# Nanobody design against a proteophosphoglycan

The starting design is a 116-residue nanobody modelled on a proteophosphoglycan from Alphaproteobacteria, possibly just one domain of that protein. All structures and binding outcomes here are computed predictions, not measurements. Numbering runs sequentially along each chain and follows no antibody scheme.

Target: MGRRVQEGDFDFFSEEIPQSALDLPVPLEGRSYCGDLDIRIDQAGVWYYNGTPIGRKEMVCLFASILMRAEDGVYWLISPTEMGRIEVEDAPFIATQIFTHGEGEDQIISFCTNVDKLITISEDVPIIMKPSPVTGVLTPYVAMPGAIEARIERAVYYDLVEHGTAMDLDDEKIFGVWSSGSFFPLGSLQDSDA

Starting design: EVQLVESGGGLVQAGGSLRLFCAASGFTFSNDIMAWLRQAPGKRREWVALILKDGYALYADSVKDRFTISRDNAKNTVSLQMNSLKPEDTAIYFCARIESGGDILWGQGTQVTVSS

Predicted structure:
Amino acid sequence: MGRRVQEGDFDFFSEEIPQSALDLPVPLEGRSYCGDLDIRIDQAGVWYYNGTPIGRKEMVCLFASILMRAEDGVYWLISPTEMGRIEVEDAPFIATQIFTHGEGEDQIISFCTNVDKLITISEDVPIIMKPSPVTGVLTPYVAMPGAIEARIERAVYYDLVEHGTAMDLDDEKIFGVWSSGSFFPLGSLQDSDA
Amino acid sequence: EVQLVESGGGLVQAGGSLRLFCAASGFTFSNDIMAWLRQAPGKRREWVALILKDGYALYADSVKDRFTISRDNAKNTVSLQMNSLKPEDTAIYFCARIESGGDILWGQGTQVTVSS
């Protein structure tokens, strides 16, 4: 059904193969381009196909395992033979559980997502506070490999904060959490100029 | 009555090939996800391949590069080409339609036996 991508195709079929596909971190040769797959992940992390929720978690987890994000922020499902674009309203994954080990600077924080991915927070997999693309409100995310994001659920964020500490950095008090030997700021405890 | 009927199973020697067919009856073809699953004796039923309405196909790691799923919307059929068969591919193979809302319509299954 979909058109197979081949070497040199991009100039000839640029109107059919969107720019986002060219910015994917994998070779495109040998894969069929299937267009928009009619898959959407809403801001609650629910996966839809053809307008209705995908009711089988094992299928959601399967699709999640082949998810990739292009440099322009567009999400794709990429298998060895197929590629297709999907819609993501906020983040494709939601961190719904937190686990901690150790204390102080030896603490290790991990999350489990709604698609059963385990994520350990480290320098390479940081917590990032940024405005939500949906609400504009400062919201906690995990930056996973390949720039894929998991949004931290509010109840989980409360639990995360309980494992945090204040740290003095250049005359500012910064609240954050230690994990894997690195400190991840969550907010300033001083005036907004901090 | 809405039904899925599998055919094409049988006994084959390791390294051989089989092609399974799944025919739909009692309904017009839809936008639903079509899939093949299999169940070996004493094992859970596992997915093998699936295919979306526009031909996007996805395979279990154990069968990728060896199996090919395809669909013919005009004929209301789905097929599974199985090459380089191994004894561990021995199972009952089921055609499935994943309907809106996540309900599954199952076929009765077709036996595939791969002898060493």

CDR2 supplies much of the interface. Its L50, L52 and L58 cover the target's L37, Y49, L62, F63 and I66, while its Y56 reaches the target's L77 and M83 and its K53 pairs with the target's D38. CDR1 meets the target's Y49, N50 and M59, and CDR3 meets the target's T52, R56 and M59.

Each trial builds on the best design so far, and only improvements carry forward.

## Trial 1: D54L + I98V

The binder's D54, in CDR2, grazes the target's C34 and D36, and its I98, in CDR3, rests on the target's M59. Compared with the starting design, D54L + I98V produces looser predicted binding.

Leucine gains no firm contact, valine still reaches M59, and the binder's N31 loses a hydrogen bond to the target's Y49. These small shifts do not identify a cause.

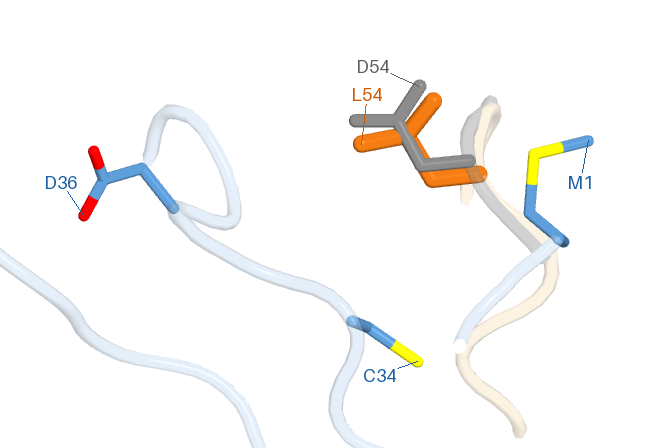
D54L near the target's M1, C34 and D36, with the old side chain gray, the new one orange and target residues blue. Each close-up shows one of several predicted models, with close polar atoms joined by dashes; the discussion ignores those that don't recur across predictions.

## Trial 2: N31T + L52I

The binder's N31, in CDR1, hydrogen-bonds through its backbone to the target's Y49 and touches N50. Its L52 lies against the target's L37 and Y49. With N31T + L52I, predicted binding is weakened.

Isoleucine keeps both partners, but threonine only skims the target, and the binder's K53 loses its hydrogen bond to N50. The thinner polar network may explain the drop.

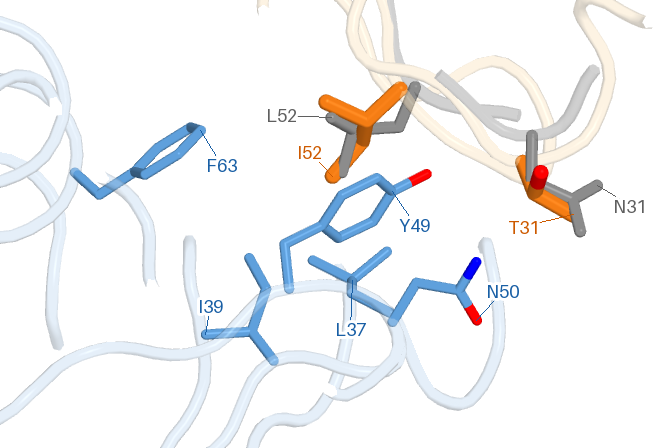
N31T + L52I beside the target's L37, Y49, N50 and F63.

## Trial 3: I33M + D54K

The binder's I33, in CDR1, contacts the target's Y49 and M59, while its D54 sits loosely near the target's D36. Introducing I33M + D54K is predicted to raise binding, and both edits carry forward.

Methionine touches the target's Y49 and F63, and lysine hydrogen-bonds to the D36 backbone, although the binder's I98 loses M59. A flexible hydrophobe plausibly suits the aromatic pair, and a positive charge the acidic loop. Their contributions cannot be separated.

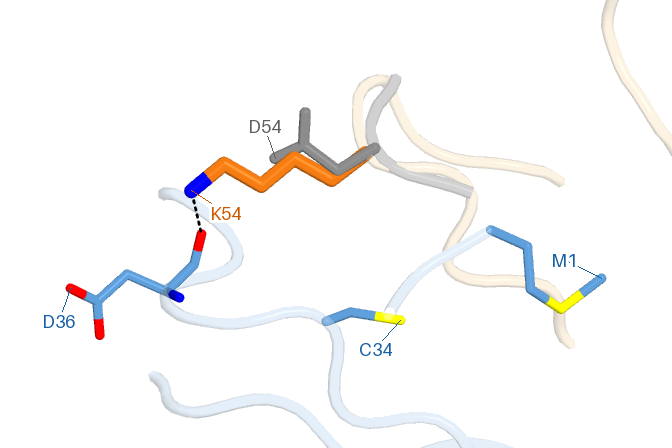
D54K beside the target's M1, C34 and D36.

## Trial 4: L52H + Y56D

The binder's L52 now leans on the target's Y49 and F63. Its Y56 contacts the target's C34, L37, L77, E82 and M83 and hydrogen-bonds to the L77 backbone. Under L52H + Y56D, predicted affinity goes down sharply.

No reliable pose emerges. Both edits put polar groups against largely hydrophobic surface, which probably costs hydration without supplying good partners.

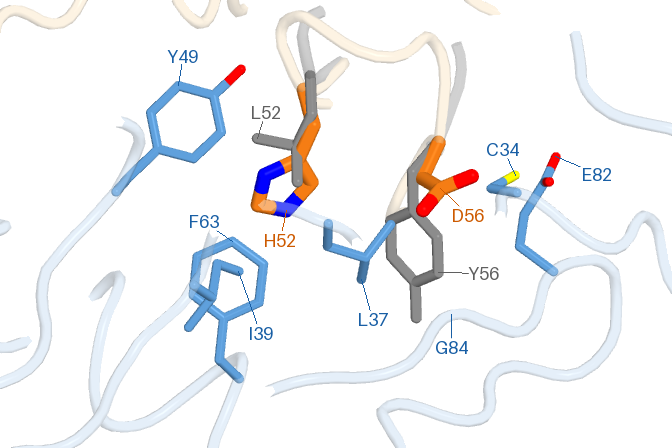
L52H + Y56D laid onto the earlier design's pose, near the target's L37, Y49, F63 and E82.

## Trial 5: D32L + L58F

The binder's D32, in CDR1, brushes the target's Y49, and its L58 sits against the target's helical L62, F63 and I66. D32L + L58F produces far looser predicted binding than the best design so far.

The model cannot place the binder with confidence. A rigid ring may fit the helical surface poorly, though D32L could also disturb CDR1.

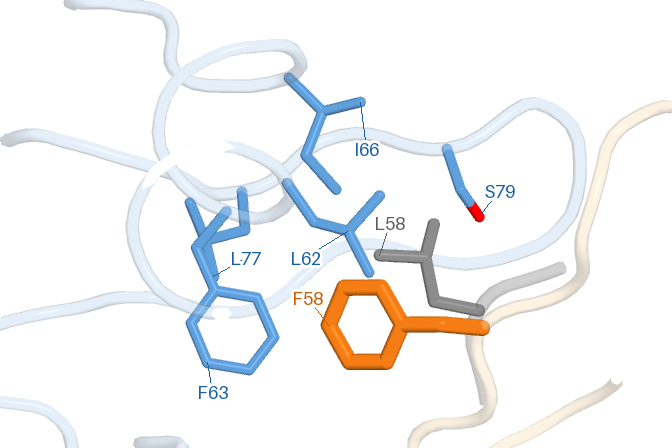
L58F beside the target's L62, F63 and I66.

## Trial 6: Y59E + G101Y

The binder's Y59, in CDR2, lightly touches the target's T81, and its G101, in CDR3, skirts the target's P53 and G55. With Y59E + G101Y, predicted binding is essentially unchanged, so neither edit is kept.

Glutamate forms a salt bridge with the target's R4, which picks up other binder contacts too, and tyrosine rests on P53. The contacts do not explain the lack of gain.

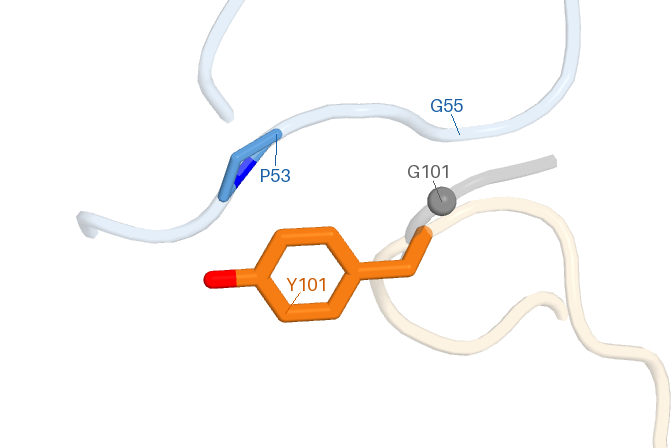
G101Y beside the target's P53 and G55.

## Trial 7: Y56L

The binder's Y56 lies among the target's C34, L37, L77, E82 and M83, with a hydrogen bond to the L77 backbone. Introducing Y56L is predicted to raise binding, and it carries forward.

Leucine gives up C34 and the hydrogen bond but keeps the other partners. The binder's M33 and L50 gain contact with the target's M59, and its K53 with the target's N50. The smaller hydrophobe may let the whole face seat better.

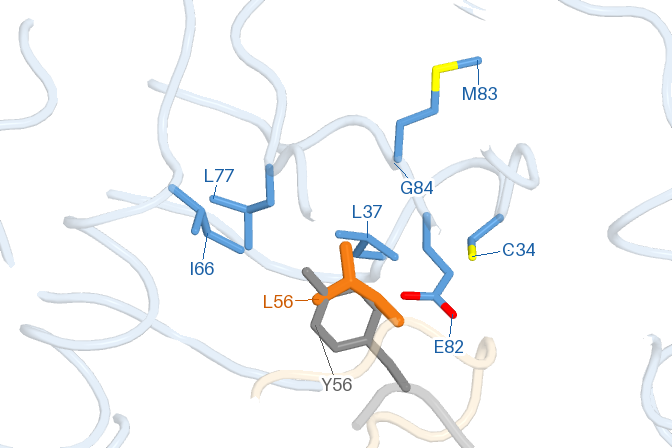
Y56L among the target's C34, L37, L77, E82 and M83.

## Trial 8: L58G + I98L

Here the binder's L58 contacts the target's F63 and I66, and its I98 contacts the target's M59. Under L58G + I98L, predicted affinity falls steeply.

L98 retains M59, but glycine scarcely reaches F63. The binder also loses a salt bridge from K54 to the target's D38 and a hydrogen bond from S100 to the target's Y49. Uncovering the hydrophobic patch is the likelier cause, though neither edit is isolated.

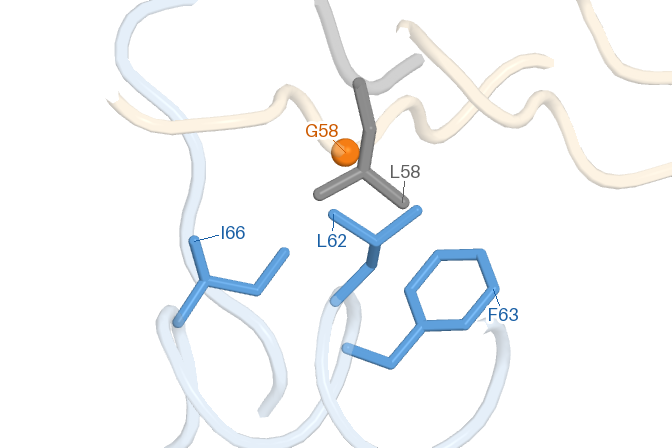
L58G beside the target's L62, F63 and I66.

## Trial 9: L50D + G55A

The binder's L50 covers the target's M59 and F63, while its G55, also in CDR2, passes close to the target's C34 and E82. L50D + G55A produces much looser predicted binding.

The binder has no dependable placement. Burying a carboxylate against methionine and phenylalanine is probably costly, and alanine may also strain the CDR2 turn.

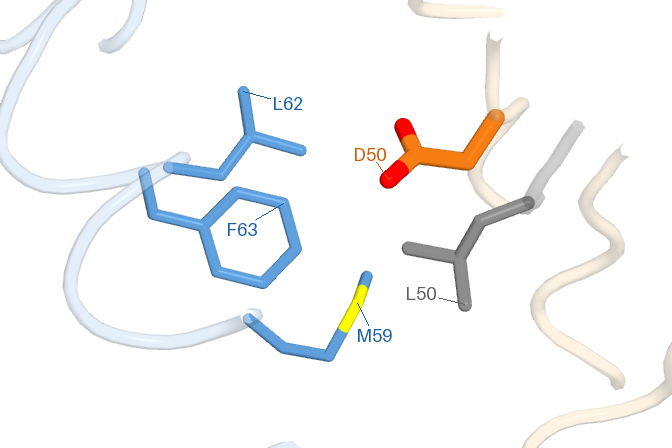
L50D beside the target's M59, L62 and F63.

## Trial 10: L56E + I104V

The binder's L56 nestles against the target's L37, L77, E82 and M83, and its I104, in CDR3, touches the target's R56. With L56E + I104V, predicted binding is greatly weakened.

The pose is unresolved. As with aspartate in trial 4, an acid enters a mostly hydrophobic site beside E82. That seems more disruptive than shortening I104, but both acids are tested only alongside another edit.

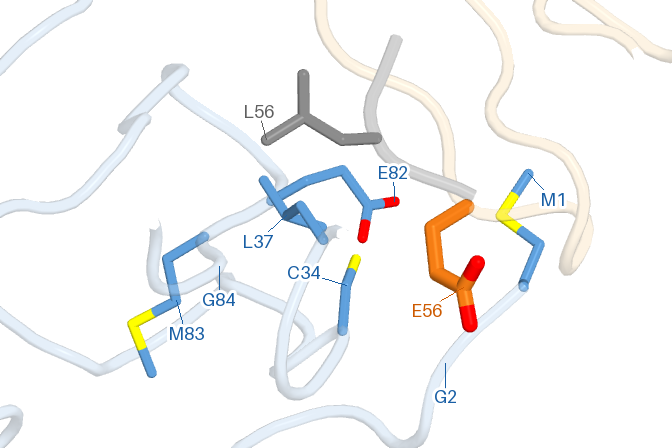
L56E near the target's L37, E82 and M83.

## Trial 11: K53S + S100P

The binder's K53 forms a salt bridge with the target's D38 and hydrogen bonds to Y49 and N50. Its S100, in CDR3, touches the target's T52 and hydrogen-bonds to the backbones of the target's Y49 and G55. Introducing K53S + S100P is predicted to raise binding, and both carry forward.

S53 bonds to Y49 through backbone and side chain. Proline lies against Y49 and T52 and preserves the backbone bond to G55. It may stiffen CDR3, while the binder's K54, already paired with D38, may make a second lysine dispensable. Either edit could account for the gain.

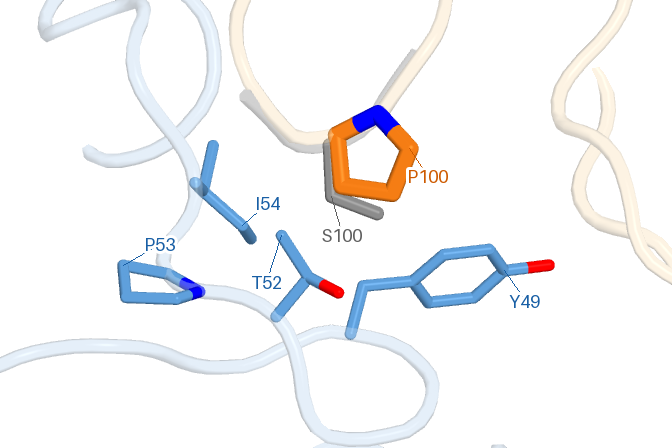
S100P beside the target's Y49, T52, P53 and I54.

## Trial 12: L50R + K54Y

The binder's L50 rests on the target's M59 and F63. Its K54 engages the target's D36 backbone, L37 and D38. Under L50R + K54Y, predicted affinity goes down sharply.

The binder adopts a different pose, with arginine at the target's F12 and C34 and tyrosine at the target's F63, I66 and S79. Adding charge at the hydrophobic patch while removing it from the acidic loop probably undermines the original fit.

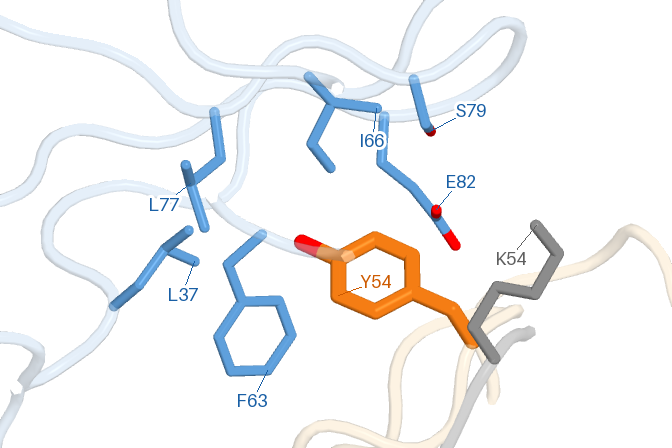
K54Y near the target's F63, I66 and S79, with the old binder laid onto the new pose.

## Trial 13: L50Q

The binder's L50 contacts the target's M59 and F63. Compared with the best design so far, L50Q produces looser predicted binding.

Glutamine makes only glancing contact with the target's M59, L62 and F63. This single edit suggests that even uncharged polarity suits the patch poorly, consistent with the larger losses in variants carrying aspartate or arginine here.

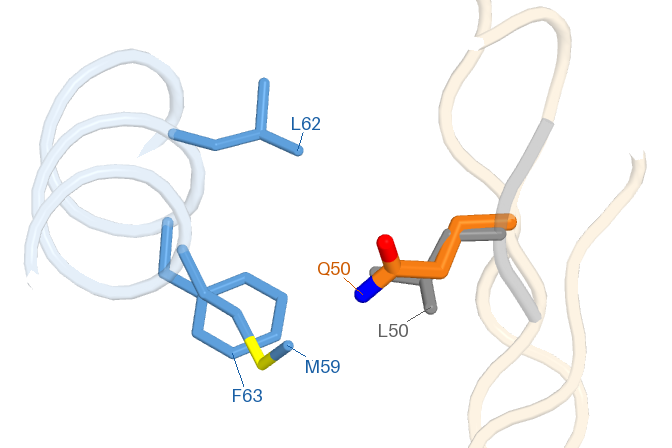
L50Q beside the target's M59, L62 and F63.

## Trial 14: K54D + L56F

The binder's K54 bonds to the target's D36 backbone and D38, and its L56 contacts the target's L37, L77, E82 and M83. With K54D + L56F, predicted binding is weakened.

Aspartate loses both bonds. Phenylalanine adds the target's C34 and I66, but the binder's L52 loses the target's F63 and its P100 loses the target's Y49. Charge repulsion could be responsible, as could a ring that unseats neighboring contacts, echoing leucine's advantage over tyrosine.

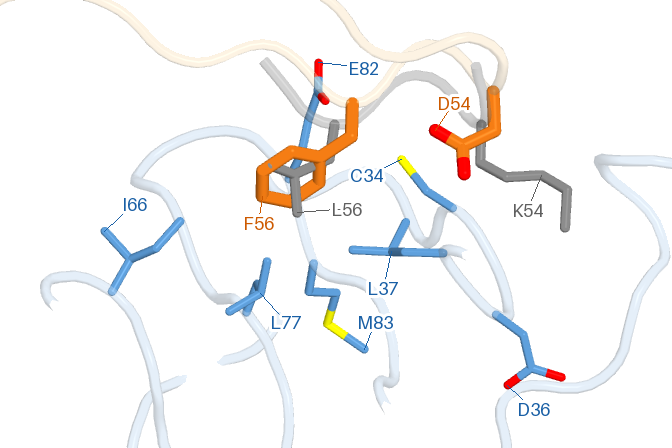
K54D + L56F near the target's C34, D36, L37, I66 and M83.

## Trial 15: L58M

The binder's L58 spans the target's L62, F63 and I66. Introducing L58M is predicted to leave binding about intact, so leucine stays.

Methionine keeps all three partners, suggesting that another flexible hydrophobe of similar size can serve here.

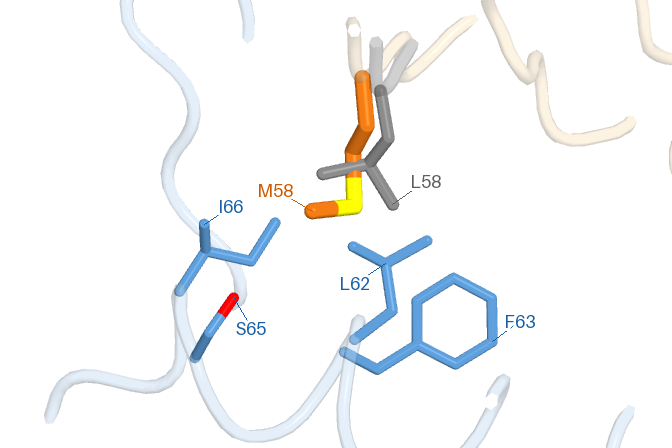
L58M beside the target's L62, F63, S65 and I66.

## Trial 16: L50V + G55H

The binder's L50 bridges the target's M59 and F63, and the binder's G55 grazes the target's F12, C34 and E82. Under L50V + G55H, predicted affinity goes down.

Valine reaches only M59, and histidine gains no firm contact. The binder's M33 loses M59, and its framework W47 loses the target's L62. Position 50 may need leucine's length as well as its hydrophobicity, though replacing glycine could contribute.

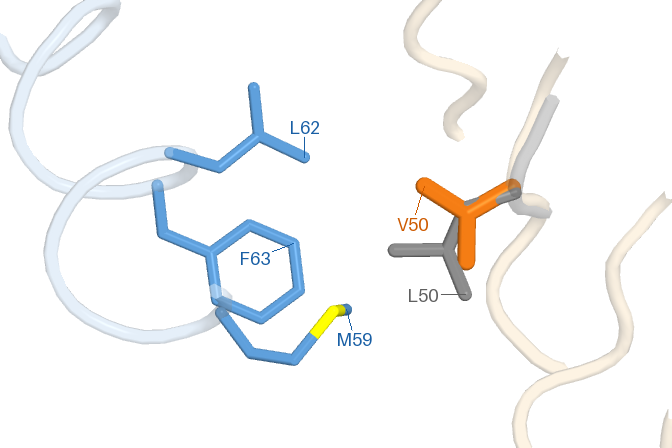
L50V beside the target's M59, L62 and F63.

## Trial 17: I98G

The binder's I98 leans on the target's M59. On its own, I98G produces looser predicted binding.

Glycine holds no lasting contact. The binder's W47 gains M59 as its L50 loses it, and its P100 and G102 lose backbone hydrogen bonds to the target's G55 and R56, respectively. Isoleucine probably both covers M59 and braces CDR3.

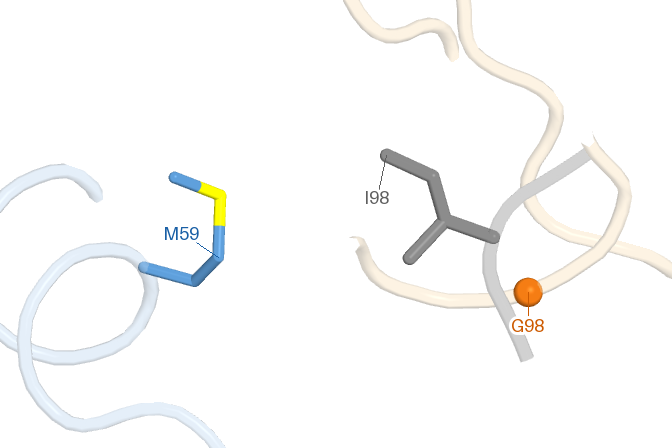
I98G beside the target's M59.

## Trial 18: L58Y + G101L

The binder's L58 contacts the target's L62, F63 and I66, while its G101 hovers near the target's T52, P53 and G55. With L58Y + G101L, predicted binding is greatly weakened.

Tyrosine loses F63, and leucine gains T52 and P53. Since the variant with tyrosine at 101 holds steady and the one with phenylalanine at 58 fares badly, the ring at 58 is the likelier cause, though it is never tested alone.

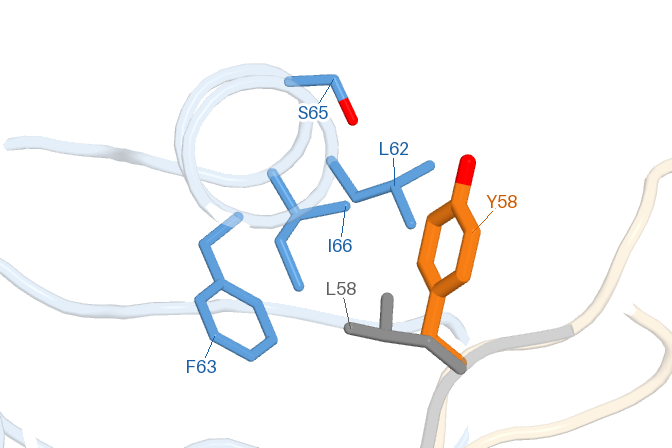
L58Y beside the target's L62, F63, S65 and I66.

## The final design

The best design overall comes from trial 11 and carries I33M + K53S + D54K + Y56L + S100P. It is predicted to bind far better than the start, with a confidently modelled interface.

Final design: EVQLVESGGGLVQAGGSLRLFCAASGFTFSNDMMAWLRQAPGKRREWVALILSKGLALYADSVKDRFTISRDNAKNTVSLQMNSLKPEDTAIYFCARIEPGGDILWGQGTQVTVSS

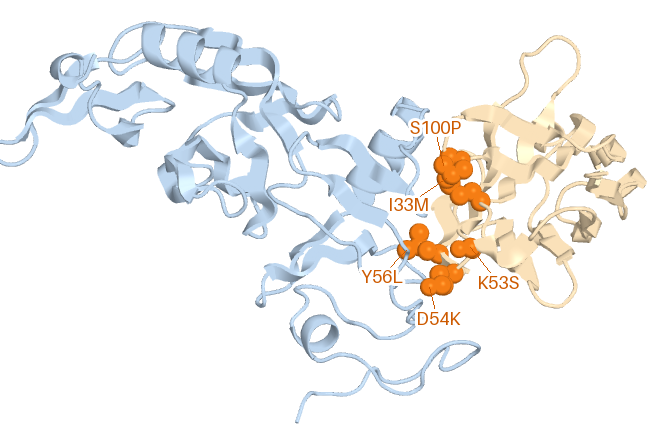
The final complex, with the target pale blue, the binder pale orange and side chains that differ from the start as orange spheres.

## What this target wants

The predictions favor medium-sized, nonaromatic hydrophobes across the center of the interface. The binder's M33, L50, L52, L58 and I98, helped by framework W47, cover the target's L37, Y49, M59, L62, F63 and I66. Binder position 50 does best with leucine, 58 accepts leucine or methionine, and 98 prefers isoleucine to glycine. At 56, leucine is favored over tyrosine against the target's L37, L77 and M83.

Around that center, the predictions favor lysine at binder position 54 for the target's D36 and D38, serine at 53 for the target's Y49, and proline at 100 against the target's Y49 and T52. These three, like M33, arrive in paired edits, so their individual worth is uncertain. CDR3 backbone bonds to the target's G55 and R56 also appear worth preserving.

The predictions disfavor polar or charged side chains at binder position 50 and glycine at 98. On evidence from paired edits, they also disfavor histidine at 52, acids at 54 or 56, and rings or glycine at 58.